Q: The target is a bacterial protein with a putative transposase helix-turn-helix domain, possibly shown only in part: MIIQLTHKTELDPTNVQRGYFARACGTARFAWNRGLAEWNRQYEEGLKPSGPALKKAFNAIKKEEFPWVSDVLRDANSQPFSNLQTAFGNFFKGRAKRPHFKKKGIGDSFYIANDKFRIDENRIRIPKLGWVRMKEPFCRFGKIMGGDGFPDGGQVVCQYRRQDEYHPGNMRKPSGCRCGSGREASGDIV

The starting design is an 83-residue minibinder: MSPEEKGVKLIEELAEASEDEVYEVRIQIDELMIKYDIDSDILESFIESAEEKLSEIDEESAAYKMLKQRLNVLKMRLRRANS

A model of the two together, with the target as the first chain:
């Protein structure tokens, strides 16, 4: 039987690049908090809020009201709305507590989509920032699922397959290290 | 402090913020405006404070750029509130 595994590769940003990561984290926190405030307002008014609708409304006004969000990658202000949809879905299913406003310095992160960056052997190119060094070489046989940035670092997540054979008398081990799979960033990193 | 006093203080902090600080102080202003229902009188107070501070800081600084962007947003929001 084939199973999917995850592997995380840490980022090694410079001090200047950590400034960008901090700004992207703050942008993601802001988008989450704005989306949550609007979700709560609509819910109390008897409306049916959703992550996609809140994202659309935010995009309609962001150039006029929040022009600074464009100074960092777009995923920083867009992914939080998907994360809100998931968080409220889990809350309504009784699987999680109601989503809370986020505070600076507590679990700050932002998401990097796998279609928004490029990777060579030991670097990742992040939109509007450039090349950031990875602490170990990219595992070229895995599927890149995405990455997360933190104020002081980040990670890239890969998905790969390992063969757990279900053949009597014929067990095989997977070949060497590969990039693993991971979860999409949900904005729940604390 | 009242929401008005907090907002004016953050605008003053933005005007004095270093390059490393301006982005976060700007975010805190926006977070304050999410937390409180800011009416047109308070918006006018923020606009007056921002215009005063803009006249006092270097037009090439990161603080000037951020404060100018903030001022434009405040003015747009005030116009929307009055329509």
């Amino acid at each position: 039987m084939i199973i999917q595994l995850t592997h995380k590769t840490e980022l090694d940003p410079t001090n200047v690049q950590r400034g960008y990561f901090a700004r992207a984290c703050g942008t993601a926190r802001f988008a989450w908090n704005r989306g949550l405030a609007e979700w709560n307002r609509q819910y109390e008014e008897g409306l049916k809020p959703s992550g996609p609708a809140l994202k659309k409304a935010f995009n309609a006004i962001k150039k006029e009201e929040f022009p600074w969000v464009s100074d960092v990658l777009r995923d920083a202000n867009s992914q939080p709305f998907s994360n809100l949809q998931t968080a409220f879905g889990n809350f309504f299913k009784g699987r999680a507590k109601r989503p809370h406003f986020k505070k600076k310095g507590i679990g700050d992160s932002f998401y990097i989509a796998n279609d928004k960056f490029r990777i060579d052997e030991n670097r990742i190119r992040i939109p509007k920032l450039g090349w950031v060094r990875m602490k170990e070489p990219f595992c070229r046989f895995g599927k890149i699922m995405g990455g997360d940035g933190f104020p002081d670092g980040g990670q890239v997540v890969c998905q790969y397959r390992r063969q757990d054979e279900y053949h009597p008398g014929n067990m095989r081990k997977p070949s060497g290290c590969r990039c693993g799979s991971g979860r999409e960033a949900s904005g729940d990193i604390v | 402090m009242s929401p008005e006093e907090k907002g004016v203080k953050l605008i003053e902090e933005l005007a004095e913020a270093s390059e490393d600080e301006v982005y976060e102080v700007r975010i805190q202003i926006d977070e304050l405006m999410i937390k409180y229902d800011i009416d047109s009188d308070i918006l006018e107070s923020f606009i007056e404070s921002a215009e005063e501070k803009l006249s006092e800081i270097d037009e090439e600084s990161a603080a000037y750029k951020m404060l100018k962007q903030r001022l434009n947003v405040l003015k747009m929001r005030l116009r929307r509130a009055n329509s």

Where do they meet?

A: Binder helix 2 lies across target Phe30 and Trp68, amid polar residues including Thr27, Arg29 and Asn33. Binder helix 4 meets target Glu64, Glu65 and Pro67. All structures and binding effects here are model predictions, so experiments might show otherwise.

Q: Binder Asn72, in helix 4, has no lasting target contact. Does Asn72Asp gain or lose affinity relative to the start?

A: It is predicted to lose affinity, and no reliable binding pose emerges. The added negative charge may be unwelcome on a helix facing target glutamates.

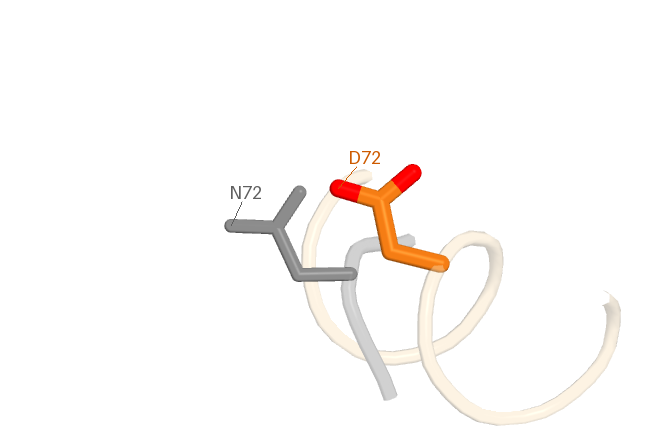
Asn72Asp, with no target residue near enough to draw; close-ups show old side chains gray, new ones orange and target residues blue. Each close-up shows one of several predicted models, with close polar atoms joined by dashes; the text follows the consensus of the predictions, so the two can differ.

Q: Binder Glu31, in helix 2, forms a salt bridge with target Arg29 and a hydrogen bond to Asn33. Is it true that Glu31Pro binds more poorly than the start?

A: Yes, predicted binding is far weaker, with no dependable pose. Proline can make neither side-chain interaction and probably distorts the helix.

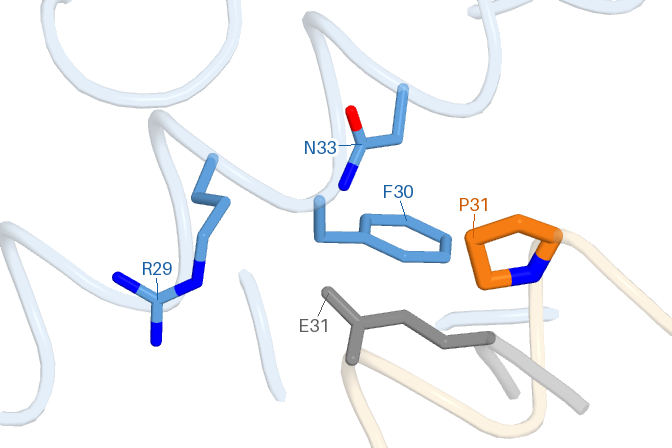
Glu31Pro with target Arg29, Phe30 and Asn33.

Q: In helix 2, binder Glu24 pairs with target Arg29 and touches Lys104, while binder Ile34 rests against target Phe30 and Arg34. Is Glu24Lys/Ile34Val expected to bind less well?

A: Yes, weaker binding is predicted, and the placement is uncertain. Lysine may repel the basic target residues and valine may fill less space, but their effects cannot be separated.

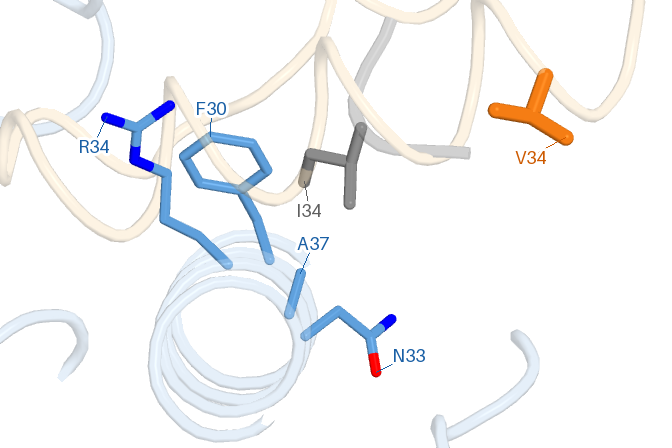
Ile34Val, overlaid on the earlier pose, with target Phe30, Asn33, Arg34 and Ala37.

Q: Binder Tyr23, in helix 2, lies against target Arg23, Trp68 and Asp71, hydrogen-bonding to Thr27 and the Trp68 backbone. Binder Gln69, in helix 4, touches target Pro67. Is Tyr23His/Gln69Asn a better binder?

A: No, it is predicted to be far poorer and cannot be placed reliably. Both side chains shorten, so either may fall short of its partners.

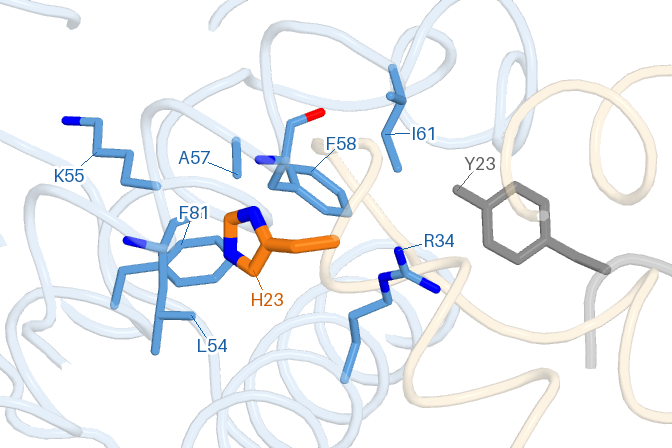
Tyr23His, overlaid on the earlier pose, with target residues including Arg34, Leu54 and Phe58.

Q: Tyr23Leu/Asp30Asn changes that tyrosine and binder Asp30, in helix 2, which touches target Phe30 and Phe66 and hydrogen-bonds to Trp68. Does affinity rise or fall?

A: Predicted affinity falls steeply, leaving no clear pose. Leucine lacks the ring and hydroxyl, and asparagine may accept the hydrogen bond less well. Either could be responsible.

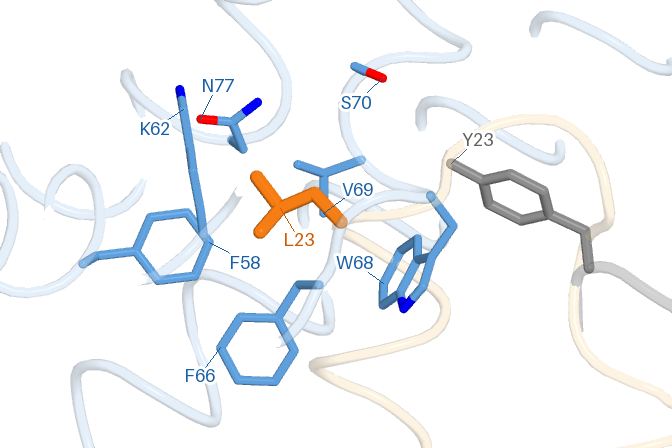
Tyr23Leu, overlaid on the earlier pose, with target residues including Phe66, Trp68 and Val69.

Q: Binder Lys35, in helix 2, and Tyr36, in the following loop, have no stable target contacts. Does Lys35Met/Tyr36Asn bind more poorly than the start?

A: No, it is predicted to bind more strongly and becomes the best design so far. Met35 settles against target Asn33 and Phe101, and binder Ile34 also reaches Asn33. Asn36 makes no lasting contact. Methionine's flexible, nonpolar chain plausibly suits the phenylalanine ring, though this pair does not isolate its effect. Both substitutions carry forward.

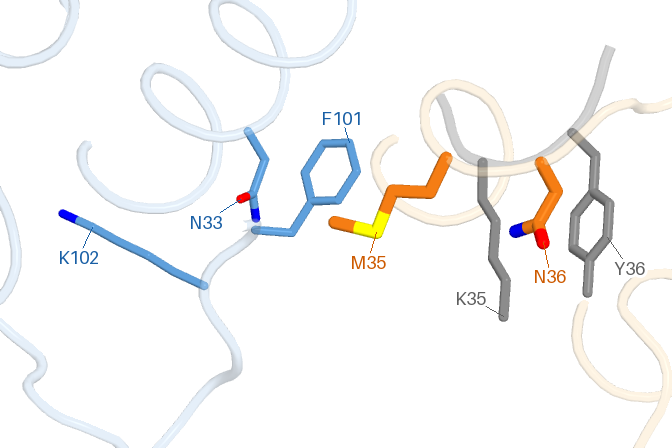
Lys35Met/Tyr36Asn with target Asn33, Phe101 and Lys102.

Q: Binder Glu31 now touches target Phe30 as well as Arg29 and Asn33. Would one expect Glu31Tyr to bind less well than the best design so far?

A: Yes, much weaker binding is expected, without a trustworthy pose. Tyrosine gives up the charge that complements Arg29 and may be too bulky.

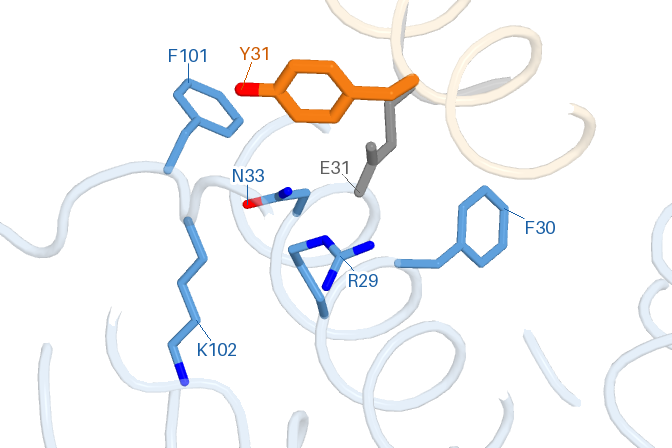
Glu31Tyr with target residues including Arg29, Phe30 and Asn33.

Q: Glu24Ile/Gln28Ser replaces the binder's other partner for target Arg29, plus a helix 2 glutamine that only grazes target Lys104. Is it a better binder?

A: No, it is computed to be far poorer, and its pose is unresolved. Losing the salt bridge is a plausible cause, although Gln28Ser may contribute.

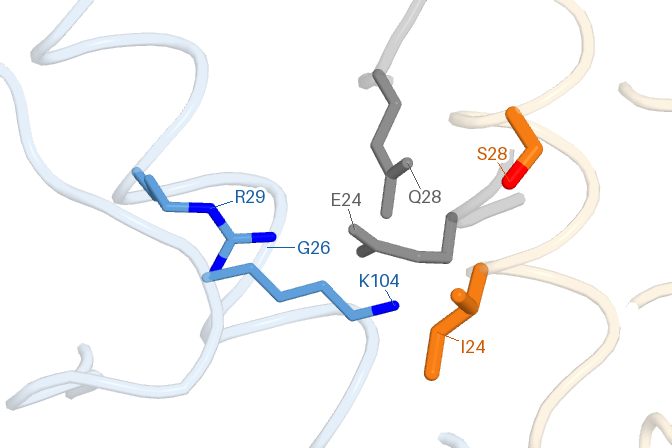
Glu24Ile/Gln28Ser with target Gly26, Arg29 and Lys104.

Q: Binder Met35 contacts target Asn33 and Phe101. Does Met35Val gain or lose affinity?

A: It loses predicted affinity. Valine keeps the Phe101 contact but misses Asn33, suggesting that methionine's reach matters.

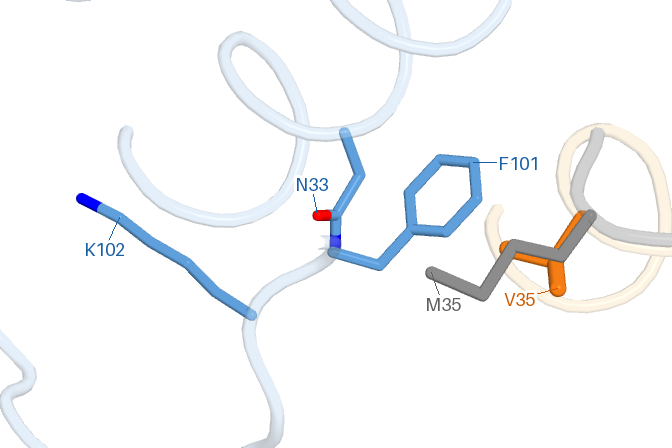
Met35Val with target Asn33, Phe101 and Lys102.

Q: Binder Val22, in helix 2, has no persistent target contact. Is it true that Val22Ser binds more poorly?

A: No, it is predicted to bind far more strongly, so Ser22 joins Met35 and Asn36 in the best design so far. Serine has no persistent contact either, so the contacts do not explain the gain. An indirect effect on neighbouring binder Tyr23 is conceivable.

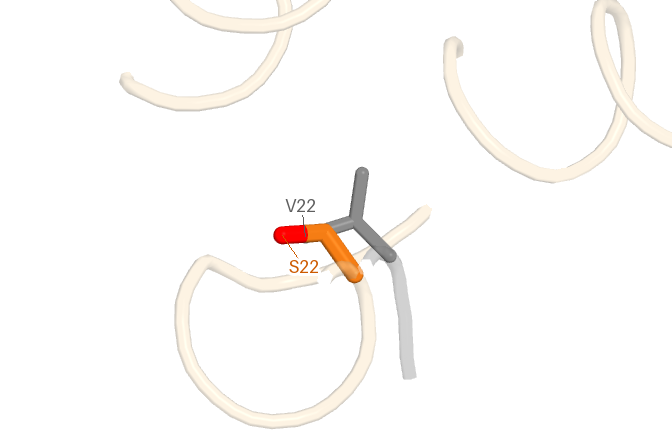
Val22Ser, with no target residue close enough to draw.

Q: Binder Ala81, in helix 4, does not engage the target. Is Ala81Leu expected to bind less well than the best design so far?

A: No, comparable binding is predicted. Leucine finds no steady partner either and is not kept.

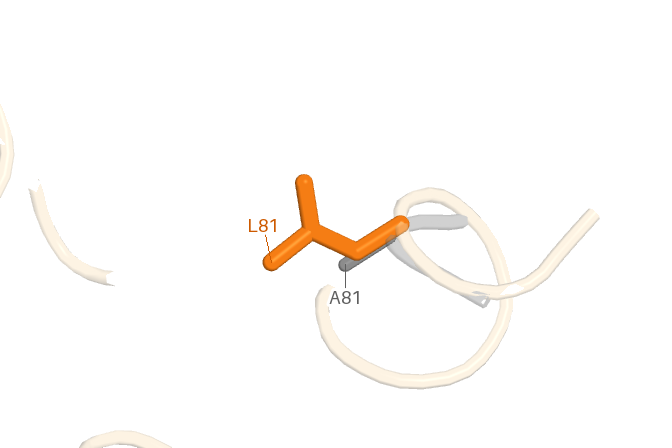
Ala81Leu, with no target residue in drawing range.

Q: Binder Ser2, in the opening loop, also lacks a regular contact. Is Ser2Thr a better binder?

A: No, they are on par in the predictions. Threonine remains off the interface, and serine stays.

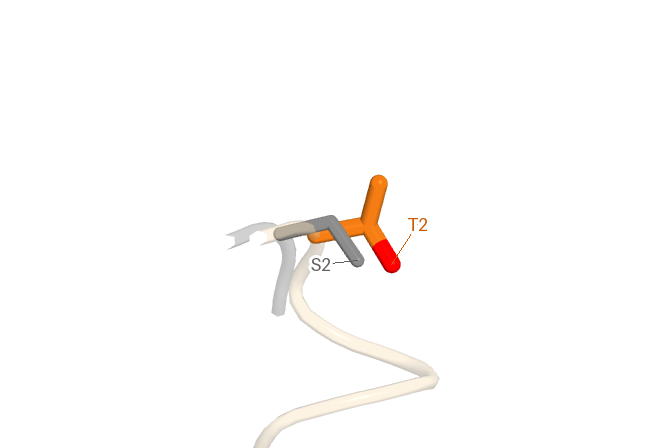
Ser2Thr, with no target residue near enough to show.

Q: Binder Pro3, in helix 1, has no sustained contact. Does Pro3Val gain or lose affinity?

A: Neither gain nor loss is predicted. Valine adds no contact and is not carried forward.

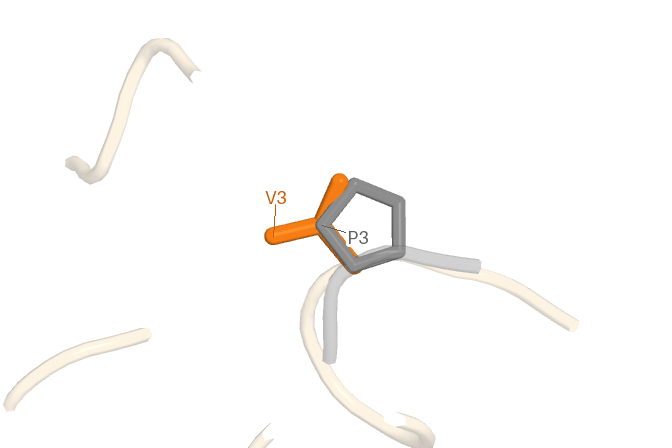
Pro3Val, with no target residue close enough to appear.

Q: Binder Tyr23 still hydrogen-bonds to target Thr27 and the Trp68 backbone. Does Tyr23Gln bind more poorly?

A: Yes, modelled binding is far weaker. Glutamine touches target Arg23 and Trp68 and hydrogen-bonds to Thr27 and the Arg23 backbone, but misses Asp71 and the Trp68 backbone. Binder Ile27 and Ile34 gain contacts with target Phe30 and Phe101, respectively. However, binder Arg26 loses a salt bridge to target Asp71, and binder Asp30 loses its contact with target Phe66 and its bond to Trp68. Tyrosine's long, rigid side chain may help seat the whole helix.

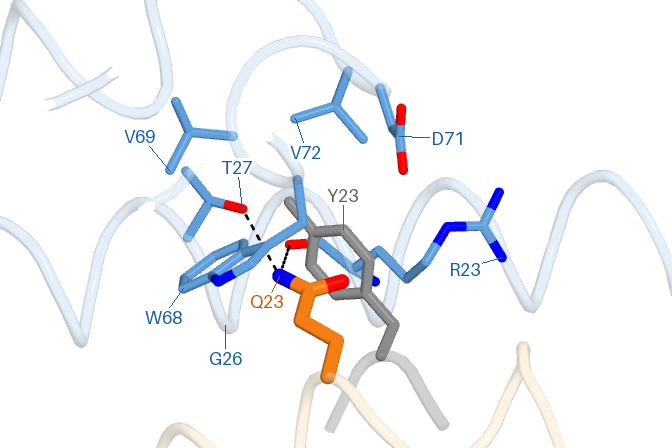
Tyr23Gln with target residues including Arg23, Thr27, Trp68 and Asp71.

Q: Binder Glu31 still meets target Arg29, Phe30 and Asn33. Would one expect Glu31Asp to bind less well?

A: Yes, much weaker binding is expected. Aspartate merely brushes those residues, without the salt bridge or hydrogen bond. Binder Ile27 gains target Phe30, but binder Arg26 and Asp30 suffer the same losses as with Tyr23Gln. Aspartate keeps the charge and is one carbon shorter, so this position apparently needs reach as well.

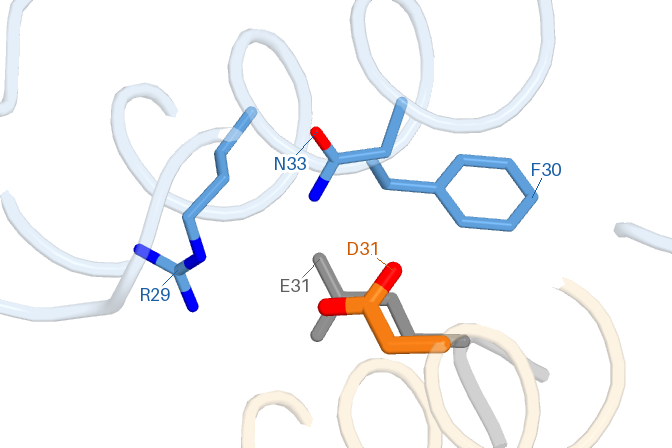
Glu31Asp with target Arg29, Phe30 and Asn33.

Q: Tyr23Phe/Met35Lys alters the binder's hydrogen-bonding tyrosine and the methionine against target Asn33 and Phe101. Is it a better binder?

A: No, it is predicted to be far poorer. Phenylalanine still touches target Arg23 and Trp68, but loses Asp71 and both hydrogen bonds. Lysine retains only target Phe101, and binder Arg80 loses a salt bridge to target Glu64. Both substitutions may contribute.

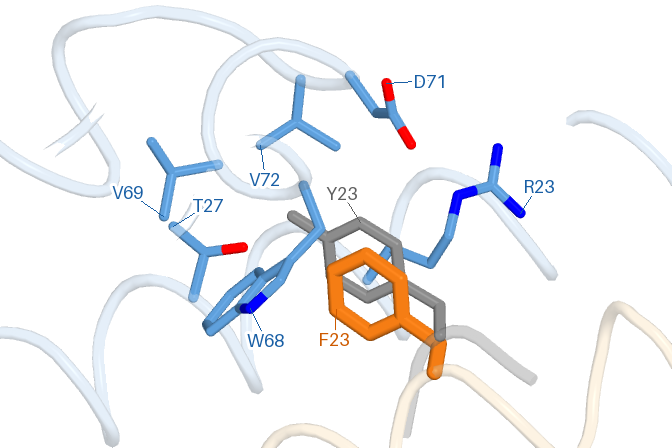
Tyr23Phe with target residues including Arg23, Thr27 and Trp68.

Q: Does Glu31Pro, again replacing the partner of target Arg29, Phe30 and Asn33, gain or lose affinity in the best design so far?

A: It loses heavily in predicted affinity, with no credible pose. The intervening substitutions apparently cannot offset the missing charge and likely helix distortion.

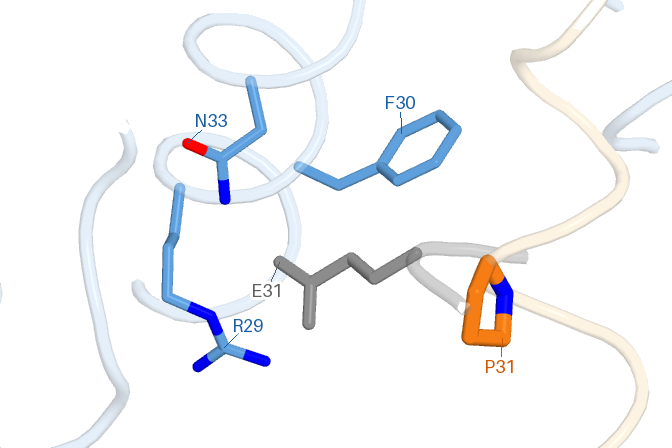
Glu31Pro, overlaid on the earlier pose, with target Arg29, Phe30 and Asn33.

Q: Tyr23Phe/Val25Ala changes the tyrosine bonded to target Thr27 and Trp68, plus binder Val25, a helix 2 residue without stable target contact. Does it bind more poorly?

A: Yes, weaker binding is predicted. Phenylalanine stays against target Arg23, Trp68 and Asp71 but makes no hydrogen bonds, and Ala25 remains off the interface. The missing hydroxyl is the likely cost, although Tyr23Phe never appears alone.

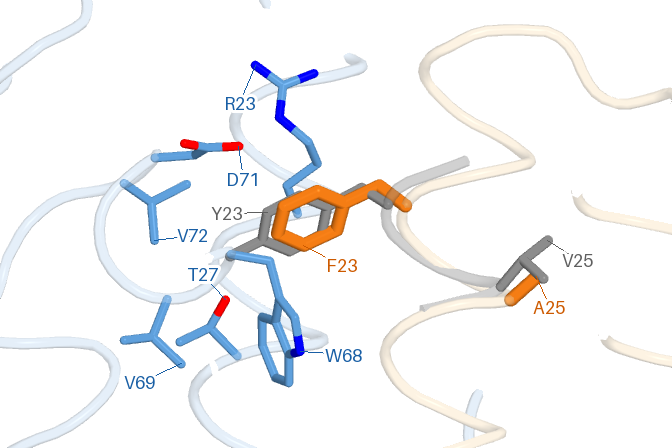
Tyr23Phe/Val25Ala with target residues including Thr27, Trp68 and Asp71.

Q: Which design is best overall?

A: Val22Ser/Lys35Met/Tyr36Asn, which has a confidently modelled interface and far better predicted binding than the start: MSPEEKGVKLIEELAEASEDESYEVRIQIDELMIMNDIDSDILESFIESAEEKLSEIDEESAAYKMLKQRLNVLKMRLRRANS

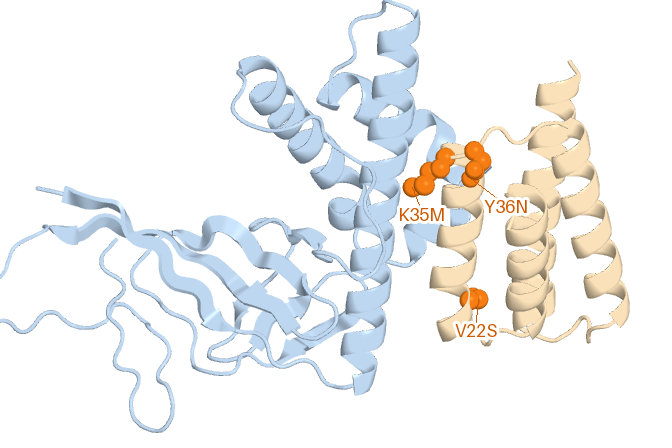
The final complex, with the target pale blue, the binder pale orange and the side chains changed by Val22Ser/Lys35Met/Tyr36Asn as orange spheres.

Q: What does this target want from a binder?

A: The predictions favor an interface carried by binder helix 2. Position 23 suits tyrosine, with a ring against target Trp68 and a hydroxyl for Thr27 and the Trp68 backbone. Position 31 suits glutamate, long enough to reach target Arg29 and Asn33. Position 35 suits a long, nonpolar methionine against target Asn33 and Phe101. Serine is favored over valine at binder position 22, for unclear reasons.

The binder's acidic Glu24 and Asp30, nonpolar Ile34 and polar Gln69 look worth keeping, though each is changed only alongside another substitution. Binder Arg26 and Arg80 supply salt bridges, and Ile27, Val73 and Met76 add packing, but none is varied.

The predictions argue against proline, aspartate or tyrosine at binder position 31, replacing Tyr23, shortening Met35 to valine, or putting aspartate at 72. The substitutions near the binder's ends make little difference.